How does a binder cover a greasy patch without stranding the charged groups beside it? That is the problem at this site on MlaC, a phospholipid-binding protein from Gammaproteobacteria, where aliphatic and aromatic side chains lie among acids and bases that are costly to remove from water.

The target sequence: MMFSFFIAVMSLFQTVNAQEDPVSVIKNTSDQLFKTLKEQKTVLKKDPNKVYGIVENILVPRFDFGTISQWVMGRSWRTATPAQRDEFTAEFKRLLINTYAGVLLDYSDEKLNVLPLPPNAAKGDEVTVRSEIISKDRPPIAINYSMIKANNRWMVYDVSVEGVSIVANYRSEIRELVSRNGIDGMIKVIKSKNK

The starting nanobody: QVQLQESGGGLVQAGESLRLSCAASGGTFSNNGVGWFRQAPGKEREFVASISSSLGTTYAMDFVKGRFTISRDNSKNTLYLQMNSLKPEDTAVYYCAADVLPGEIRSNSRSAYWGQGTQVTVSS

Here is the predicted structure of the unmutated complex.
């Protein structure tokens, strides 16, 4: 009977850990994505639905689209119904994937250089991971990831390209569309871009 | 590689209108931030107007507000600048530009590419 008690006590001291640090999240996700896209590039250039599926399966799990949608809608999020919130989140995710999938495919042969963090930068629950796309034929393109740690996972909630936040730009455009057309009208504009 | 070609420039009198066109070849630019810039003699190139690739919102600088209208026709792969109530100060070479990345075009973007330009001359 002593062995059963000892086994139970030993189980209580096991730690459950191995969280990818924020730099590793970006590097490993981009390596997986670009490898997958590059291996099938010729076929994928003729099949946008397959590119969409690959991006959705590899990238989307690392993005906090709930937080992104709240941020992009701004004040309109609070007045939106649950149905409007769900529809916006689904259509906005689709819009972002449709917008960037081709670019990701086209850049899949380029090198992504993910920069190390400054000392102590990841001590809190938010960090910016800096990177650049390096090409022989053009100047480097800066891409930075705003990340938040929630539930012991680092998730992306904004991307900036050449110093310009994608979320901030969409927030500005969404605010204008809601002002002119209401929330449903704004969602209709997004749906038409997705069609 | 997408290439841009401007057309529609020329000599006009103050108060008249011109419509500039920018045709893309070698691909489409429907998913690209696009815009118009201009450069007067002896001056730096300056931003005039843009249309975003994301939700299609337009922006024009205050010095052309109400006079210039940017638009695009994705079926013709063409960007337009309607220039009304032209002034001698509008005399410049007009360039269209596109960013290889989606979103809005920026004057200092390293990912932007340019047409060769079209001359607009406005006499008093």
């Amino acid at each position: 009977m002593m062995f059963s008690f000892f086994i139970a006590v030993m189980s209580l001291f096991q730690t459950v850990n191995a969280q990818e640090d924020p730099v590793s999240v970006i590097k490993n996700t981009s390596d997986q994505l670009f490898k997958t896209l590059k291996e099938q590039k010729t076929v994928l250039k003729k099949d946008p639905n397959k590119v969409y599926g690959i991006v959705e399966n590899i990238l989307v799990p690392r993005f906090d689209f709930g937080t992104i949608s709240q941020w992009v809608m701004g004040r309109s999020w609070r007045t939106a119904t649950p149905a409007q919130r769900d529809e916006f989140t689904a259509e906005f995710k689709r819009l972002l994937i449709n917008t960037y999938a081709g670019v990701l495919l086209d850049y899949s042969d380029e090198k992504l250089n993910v920069l190390p963090l400054p000392p102590n930068a990841a001590k809190g629950d938010e960090v910016t991971v800096r990177s650049e796309i390096i090409s022989k034929d053009r100047p480097p393109i800066a891409i930075n990831y705003s990340m938040i740690k929630a539930n012991n996972r680092w998730m992306v909630y904004d991307v900036s390209v050449e110093g310009v936040s994608i979320v901030a730009n969409y927030r500005s455009e969404i605010r204008e569309l809601v002002s002119r057309n209401g929330i449903d009208g704004m969602i209709k504009v997004i749906k038409s871009k997705n069609k | 590689q997408v290439q841009l070609q401007e057309s529609g420039g020329g000599l006009v009198q103050a108060g008249e209108s011109l419509r500039l066109s920018c045709a893309a070849s070698g691909g489409t630019f429907s998913n690209n931030g696009v815009g118009w810039f201009r450069q007067a003699p002896g001056k730096e190139r300056e931003f005039v107007a843009s249309i975003s690739s994301s939700l299609g919102t337009t922006y024009a600088m205050d010095f052309v507000k109400g006079r210039f209208t940017i638009s695009r026709d994705n079926s013709k792969n063409t960007l337009y600048l309607q220039m009304n109530s032209l002034k001698p100060e509008d005399t410049a070479v007009y360039y269209c530009a596109a960013d290889v990345l989606p979103g809005e075009i920026r004057s200092n973007s390293r990912s932007a590419y340019w047409g060769q330009g079209t001359q607009v001359t406005v006499s008093s």

All structures and binding effects here are computed rather than measured, so they may be mistaken. Each candidate is made from the running best, initially the starting nanobody, and compared with it.

## Candidate 1: position 55

What does changing the binder's leucine 55 to isoleucine do in the CDR2 loop?

Prediction: The calculation disfavors it, and the starting design stays. Neither version can be placed reliably on the target, so contacts cannot explain the difference.

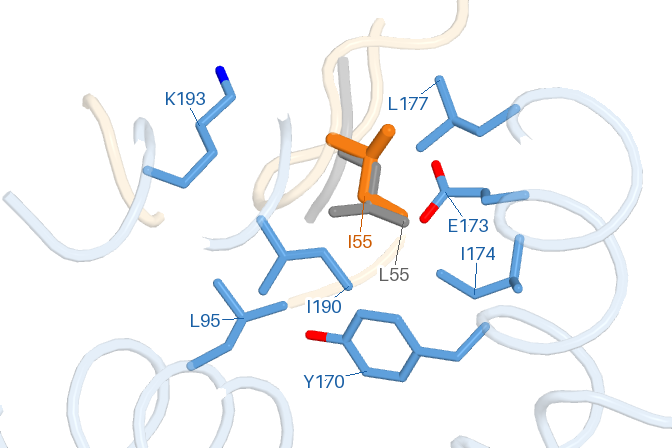
Leucine 55 to isoleucine, with the old side chain gray, the new one orange, and target residues including Leu95 and Tyr170 blue. Here and below, any dashes link polar atoms that lie close in one sampled model; the text goes by what most predictions agree on, which may be fewer bonds.

## Candidate 2: position 102

How does proline 102 to glycine fare in CDR3?

Prediction: It is favored and becomes the running best. The nanobody now has a credible placement, although Gly102 only grazes the target's Tyr100. Removing proline's backbone constraint may let the loop settle against the site.

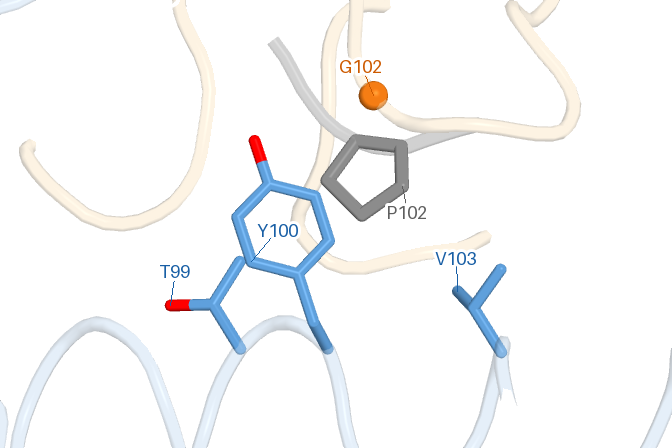
Proline 102 to glycine, with target Thr99, Tyr100 and Val103.

## Candidate 3: a charge at 55

What about leucine 55 to arginine in CDR2?

Prediction: This replacement is strongly disfavored and is dropped. In the running best, Leu55 rests against the target's Leu95, Tyr170 and Glu173; with arginine, no dependable arrangement emerges. A long, charged side chain probably suits this largely oily patch poorly, despite the nearby glutamate.

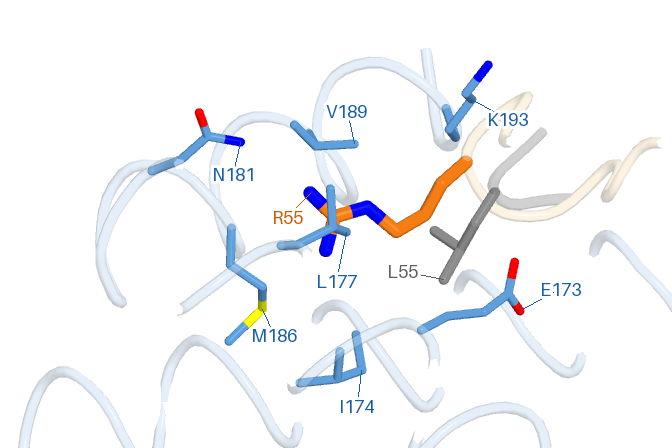
Leucine 55 to arginine, overlaid on the earlier design's pose, with target Glu173, Ile174 and Leu177.

## Candidate 4: a ring at 55

And leucine 55 to histidine?

Prediction: The calculation strongly disfavors it, so leucine remains. The packing against target Leu95, Tyr170 and Glu173 gives way to an uncertain placement. Histidine's flat, polar ring may match neither the shape nor the chemistry of that surface.

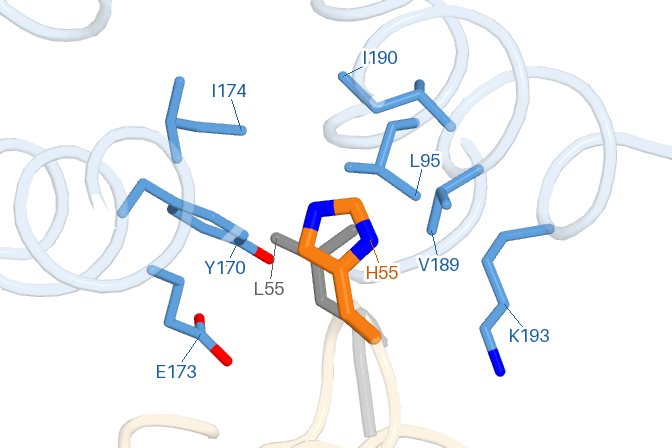
Leucine 55 to histidine, overlaid on the earlier design's pose, with target Leu95, Tyr170 and Glu173.

## Candidate 5: position 54

What follows from serine 54 to glycine, also in CDR2?

Prediction: Strongly favored, this becomes the running best. Ser54 packs against target Leu95 and Thr99 and hydrogen-bonds to Thr99 and Tyr170, whereas glycine only brushes these residues and Lys193. Elsewhere, the binder's Leu101 gains contact with target Tyr107. Extra room or backbone freedom may be worth more here than serine's hydrogen bonds.

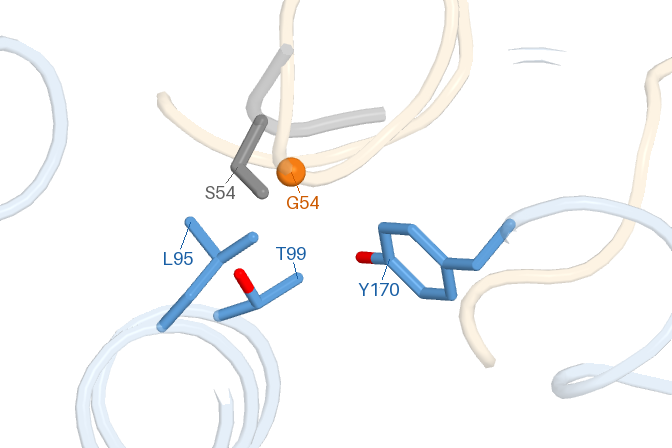
Serine 54 to glycine, with target Leu95, Thr99 and Tyr170.

## Candidate 6: positions 31 and 107

What happens with asparagine 31 to serine in CDR1 plus serine 107 to threonine in CDR3?

Prediction: The calculation is essentially indifferent, and neither is kept. Ser31 retains asparagine's contact with target Thr99 but loses its hydrogen bond to the Asn98 backbone. Thr107 skims target Val164 and Asn169, where serine has no lasting contact. The binder's Val100 takes over target Ile141 from Leu101, which now meets target Ile143. These changes may offset one another.

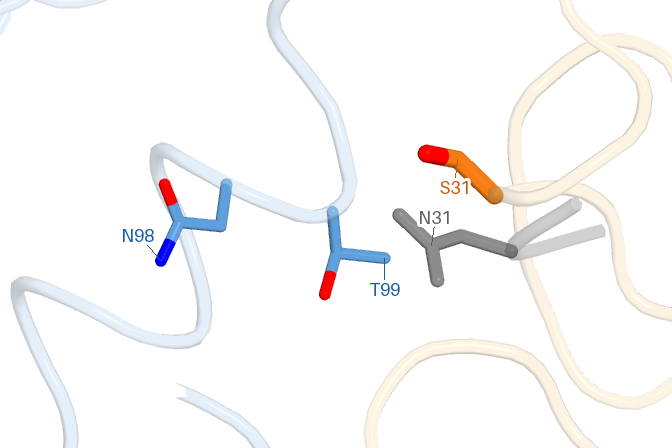
Asparagine 31 to serine, with target Asn98 and Thr99.

## Candidate 7: position 101

How does CDR3 respond to leucine 101 to proline?

Prediction: The replacement is heavily disfavored and set aside. Leu101 nestles among the target's Tyr107, Ile133, Ile141 and Val161, while the proline version has no trustworthy placement. Proline has less reach and restricts the backbone, and either could contribute.

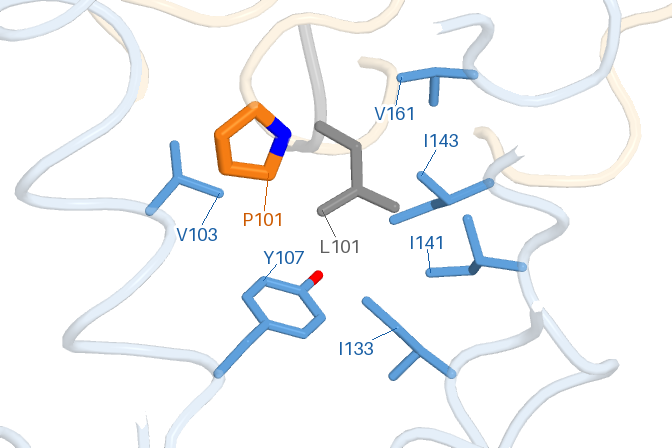
Leucine 101 to proline, with target Tyr107, Ile133, Ile141 and Val161.

## Candidate 8: position 31

Does asparagine 31 to alanine matter in CDR1?

Prediction: It comes out about even, leaving the running best unchanged. The nanobody shifts, and position 31 trades its contacts with target Asn98 and Thr99 for packing against Tyr100 and Val103. The binder's Thr28 and Leu55 gain target Val103 and Ile174, respectively, and its Ser30 hydrogen-bonds to the target's Thr99 backbone. Meanwhile, its Val100 leaves target Tyr107 and its Ser111 leaves target Ile141, apparently balancing the gains.

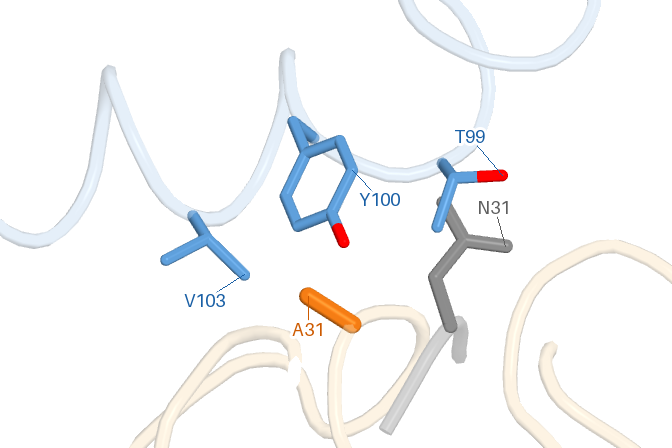
Asparagine 31 to alanine, with the old binder overlaid on the new pose beside target Thr99, Tyr100 and Val103.

## Candidate 9: positions 53 and 104

What comes of pairing serine 53 to tryptophan in CDR2 with glutamate 104 to asparagine in CDR3?

Prediction: The pair is strongly disfavored and discarded. Trp53 presses against target Thr99 and Tyr100, which serine only grazes, and position 104 moves from target Asn169 to Val164. The binder's Asn31 loses its hydrogen bond to target Asn98, and its Arg72 approaches the target's Lys193, also positive. Crowding or repulsion could be responsible, but neither replacement can be singled out.

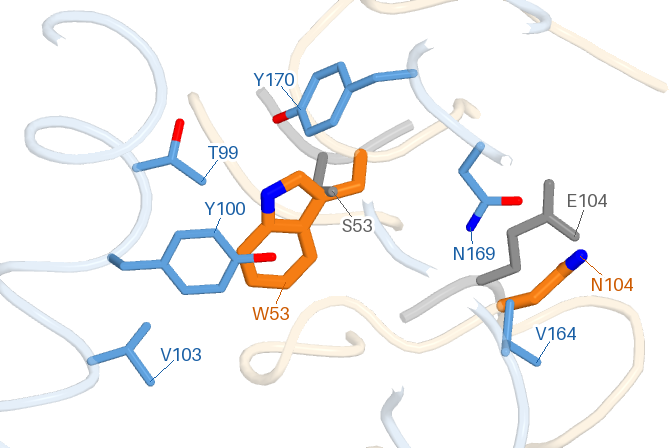
Serine 53 to tryptophan and glutamate 104 to asparagine, with target Thr99, Tyr100, Val164 and Asn169.

## Candidate 10: position 27

What is the effect of glycine 27 to serine in CDR1?

Prediction: Neither favored nor disfavored, it is not carried forward. A glancing contact with target Asp106 becomes a hydrogen bond, which may merely repay the cost of displacing water.

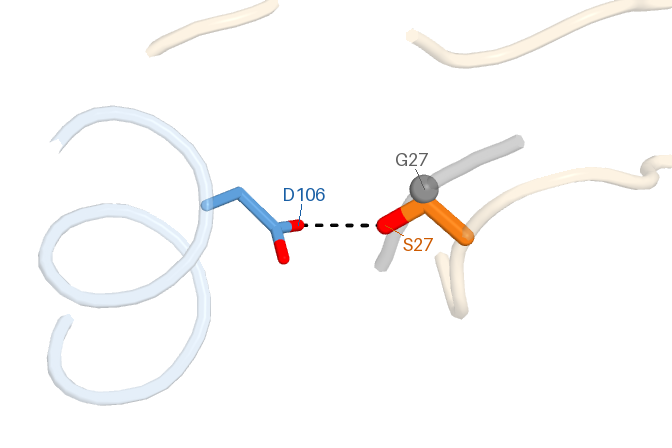
Glycine 27 to serine, with target Asp106.

## Candidate 11: position 59

How does tyrosine 59 to asparagine play out in CDR2?

Prediction: The calculation sees little difference, and tyrosine stays. Its faint contact with target Glu173 disappears with asparagine, suggesting that this ring contributes little to the interface.

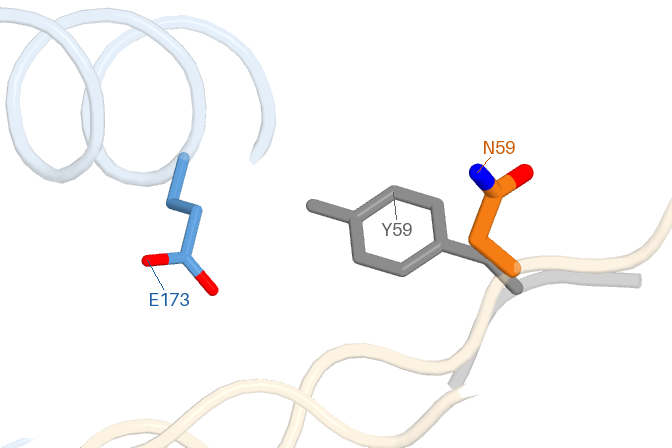
Tyrosine 59 to asparagine, with target Glu173.

## Candidate 12: a hydroxyl at 101

What about leucine 101 to serine in CDR3?

Prediction: Serine is disfavored, so leucine is retained. Ser101 keeps target Val161, adds Val164 and hydrogen-bonds through its backbone to target Tyr100, but gives up Tyr107, Ile133 and Ile141. The binder's Arg110 gains contacts with target Pro139 and Pro140, while its Asn31 loses the bond to target Asn98 and its Tyr113 stops packing against target Arg138. The new contacts seem insufficient to replace leucine's hydrophobic burial.

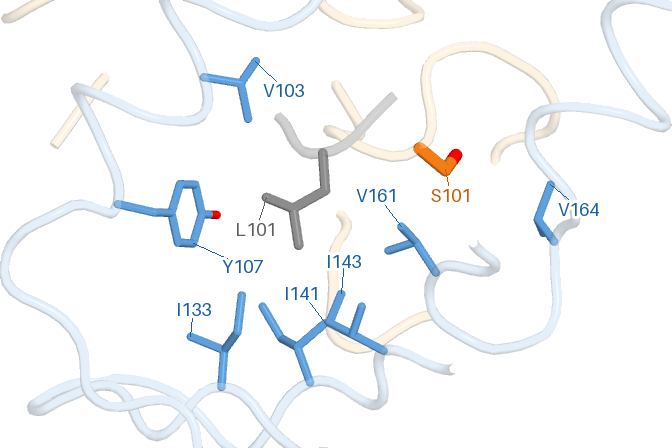
Leucine 101 to serine, with target Tyr107, Ile141, Val161 and Val164.

## Candidate 13: position 113

What does tyrosine 113 to glycine do at the end of CDR3?

Prediction: It is disfavored by a wide margin and dropped. Tyr113 both lies against and hydrogen-bonds to target Arg138, while glycine makes no persistent contact. The binder's Ser111 also loses target Ile141, so the tyrosine may brace this stretch of loop.

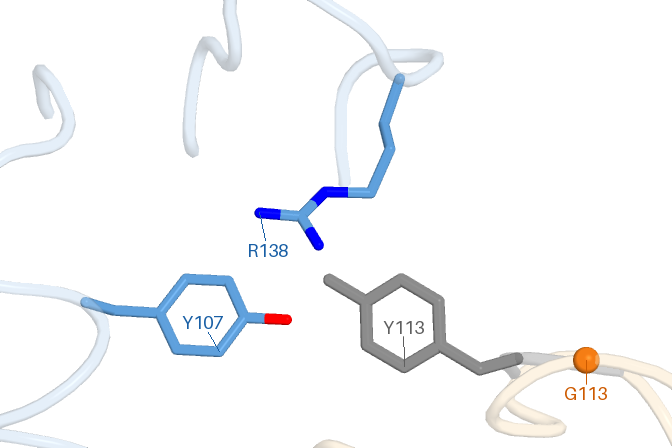
Tyrosine 113 to glycine, with target Tyr107 and Arg138.

## Candidate 14: positions 31 and 32

How do asparagine 31 to serine and asparagine 32 to tyrosine fare together in CDR1?

Prediction: The calculation strongly favors the pair, making it the running best. Position 31 moves its hydrogen bond from the target's Asn98 backbone to that of Thr99. Both new residues pack against target Val103, which Asn32 only brushes. The binder's Gln1 gains target Asp106 and Tyr107, although its Val100 and Leu101 leave that tyrosine and Leu101 also leaves target Ile141.

Better coverage of Val103 is a plausible reason. Ser31 also appears in the neutral candidate 6, which points toward Tyr32, but neither replacement is tested alone.

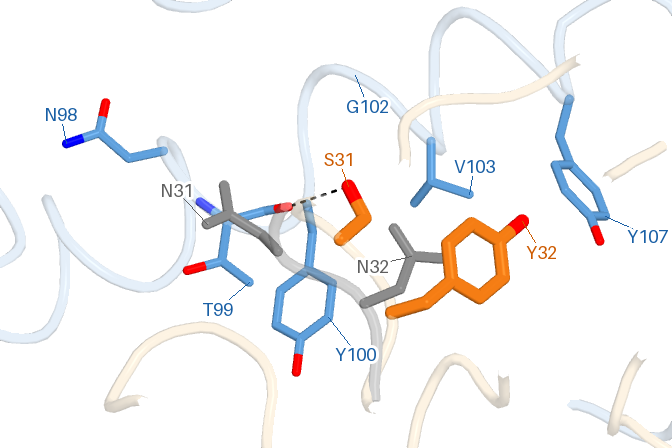
Asparagine 31 to serine and asparagine 32 to tyrosine, with target Asn98, Thr99 and Val103.

## Candidate 15: positions 55 and 111

What results from leucine 55 to alanine in CDR2 with serine 111 to lysine in CDR3?

Prediction: The combination is strongly disfavored and is not kept. Leu55 covers target Leu95, Tyr170, Glu173 and Leu177, while Ser111 meets target Ile141 and hydrogen-bonds through its backbone to target Arg138. With both replaced, the placement becomes unreliable. Lost packing or an added positive charge near Arg138 could explain this, and the two cannot be separated.

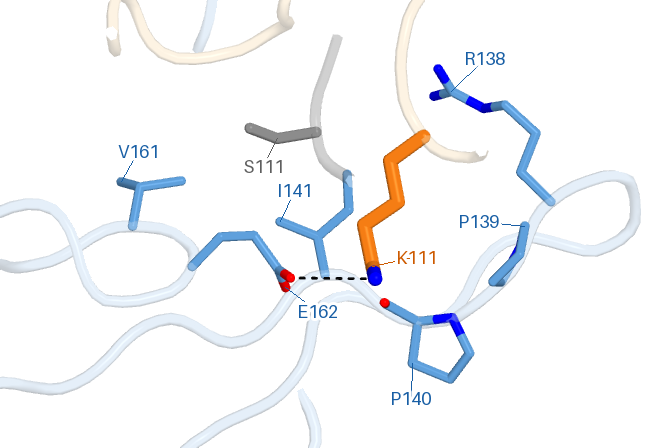
Serine 111 to lysine, with target Arg138, Ile141 and Glu162.

## What this target wants

Candidate 14 is the overall best, strongly favored over the start and with a confidently predicted interface. It carries proline 102 to glycine, serine 54 to glycine, asparagine 31 to serine and asparagine 32 to tyrosine.

Its sequence: QVQLQESGGGLVQAGESLRLSCAASGGTFSSYGVGWFRQAPGKEREFVASISSGLGTTYAMDFVKGRFTISRDNSKNTLYLQMNSLKPEDTAVYYCAADVLGGEIRSNSRSAYWGQGTQVTVSS

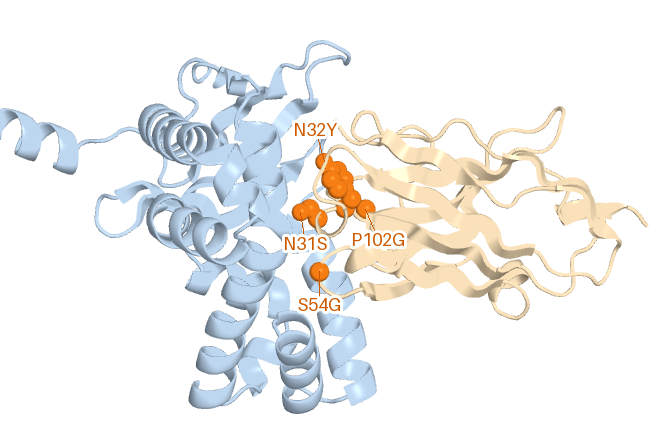
The final complex, with the target pale blue, the binder pale orange, and side chains that differ from the start as orange spheres.

The predictions favor hydrophobic anchors on the binder: Leu55 against the helical patch around target Leu95 and Tyr170, and Leu101, alongside Val100, against target Val161. They favor a small polar residue paired with an aromatic one, Ser31 and Tyr32, over target Val103, and the ring and hydroxyl of Tyr113 beside target Arg138. Glycine is preferred at binder positions 54 and 102, perhaps because it lets the neighboring leucines settle.

Polar contacts complete the modelled interface, though these are not tested by replacement. The binder's Gln1 and Thr28 hydrogen-bond to target Asp106, its Ser52 and Thr57 bond to target Glu173, and its Arg110 forms a salt bridge with target Glu162.

The calculations argue against arginine or histidine at binder position 55, and even isoleucine in the starting design. They also discourage proline or serine at 101, glycine at 113, and the pairings of Trp53 with Asn104 and Ala55 with Lys111. An extra hydrogen bond alone need not help. What the predictions favor is well-fitted nonpolar side chains, on loops that can bring them into place.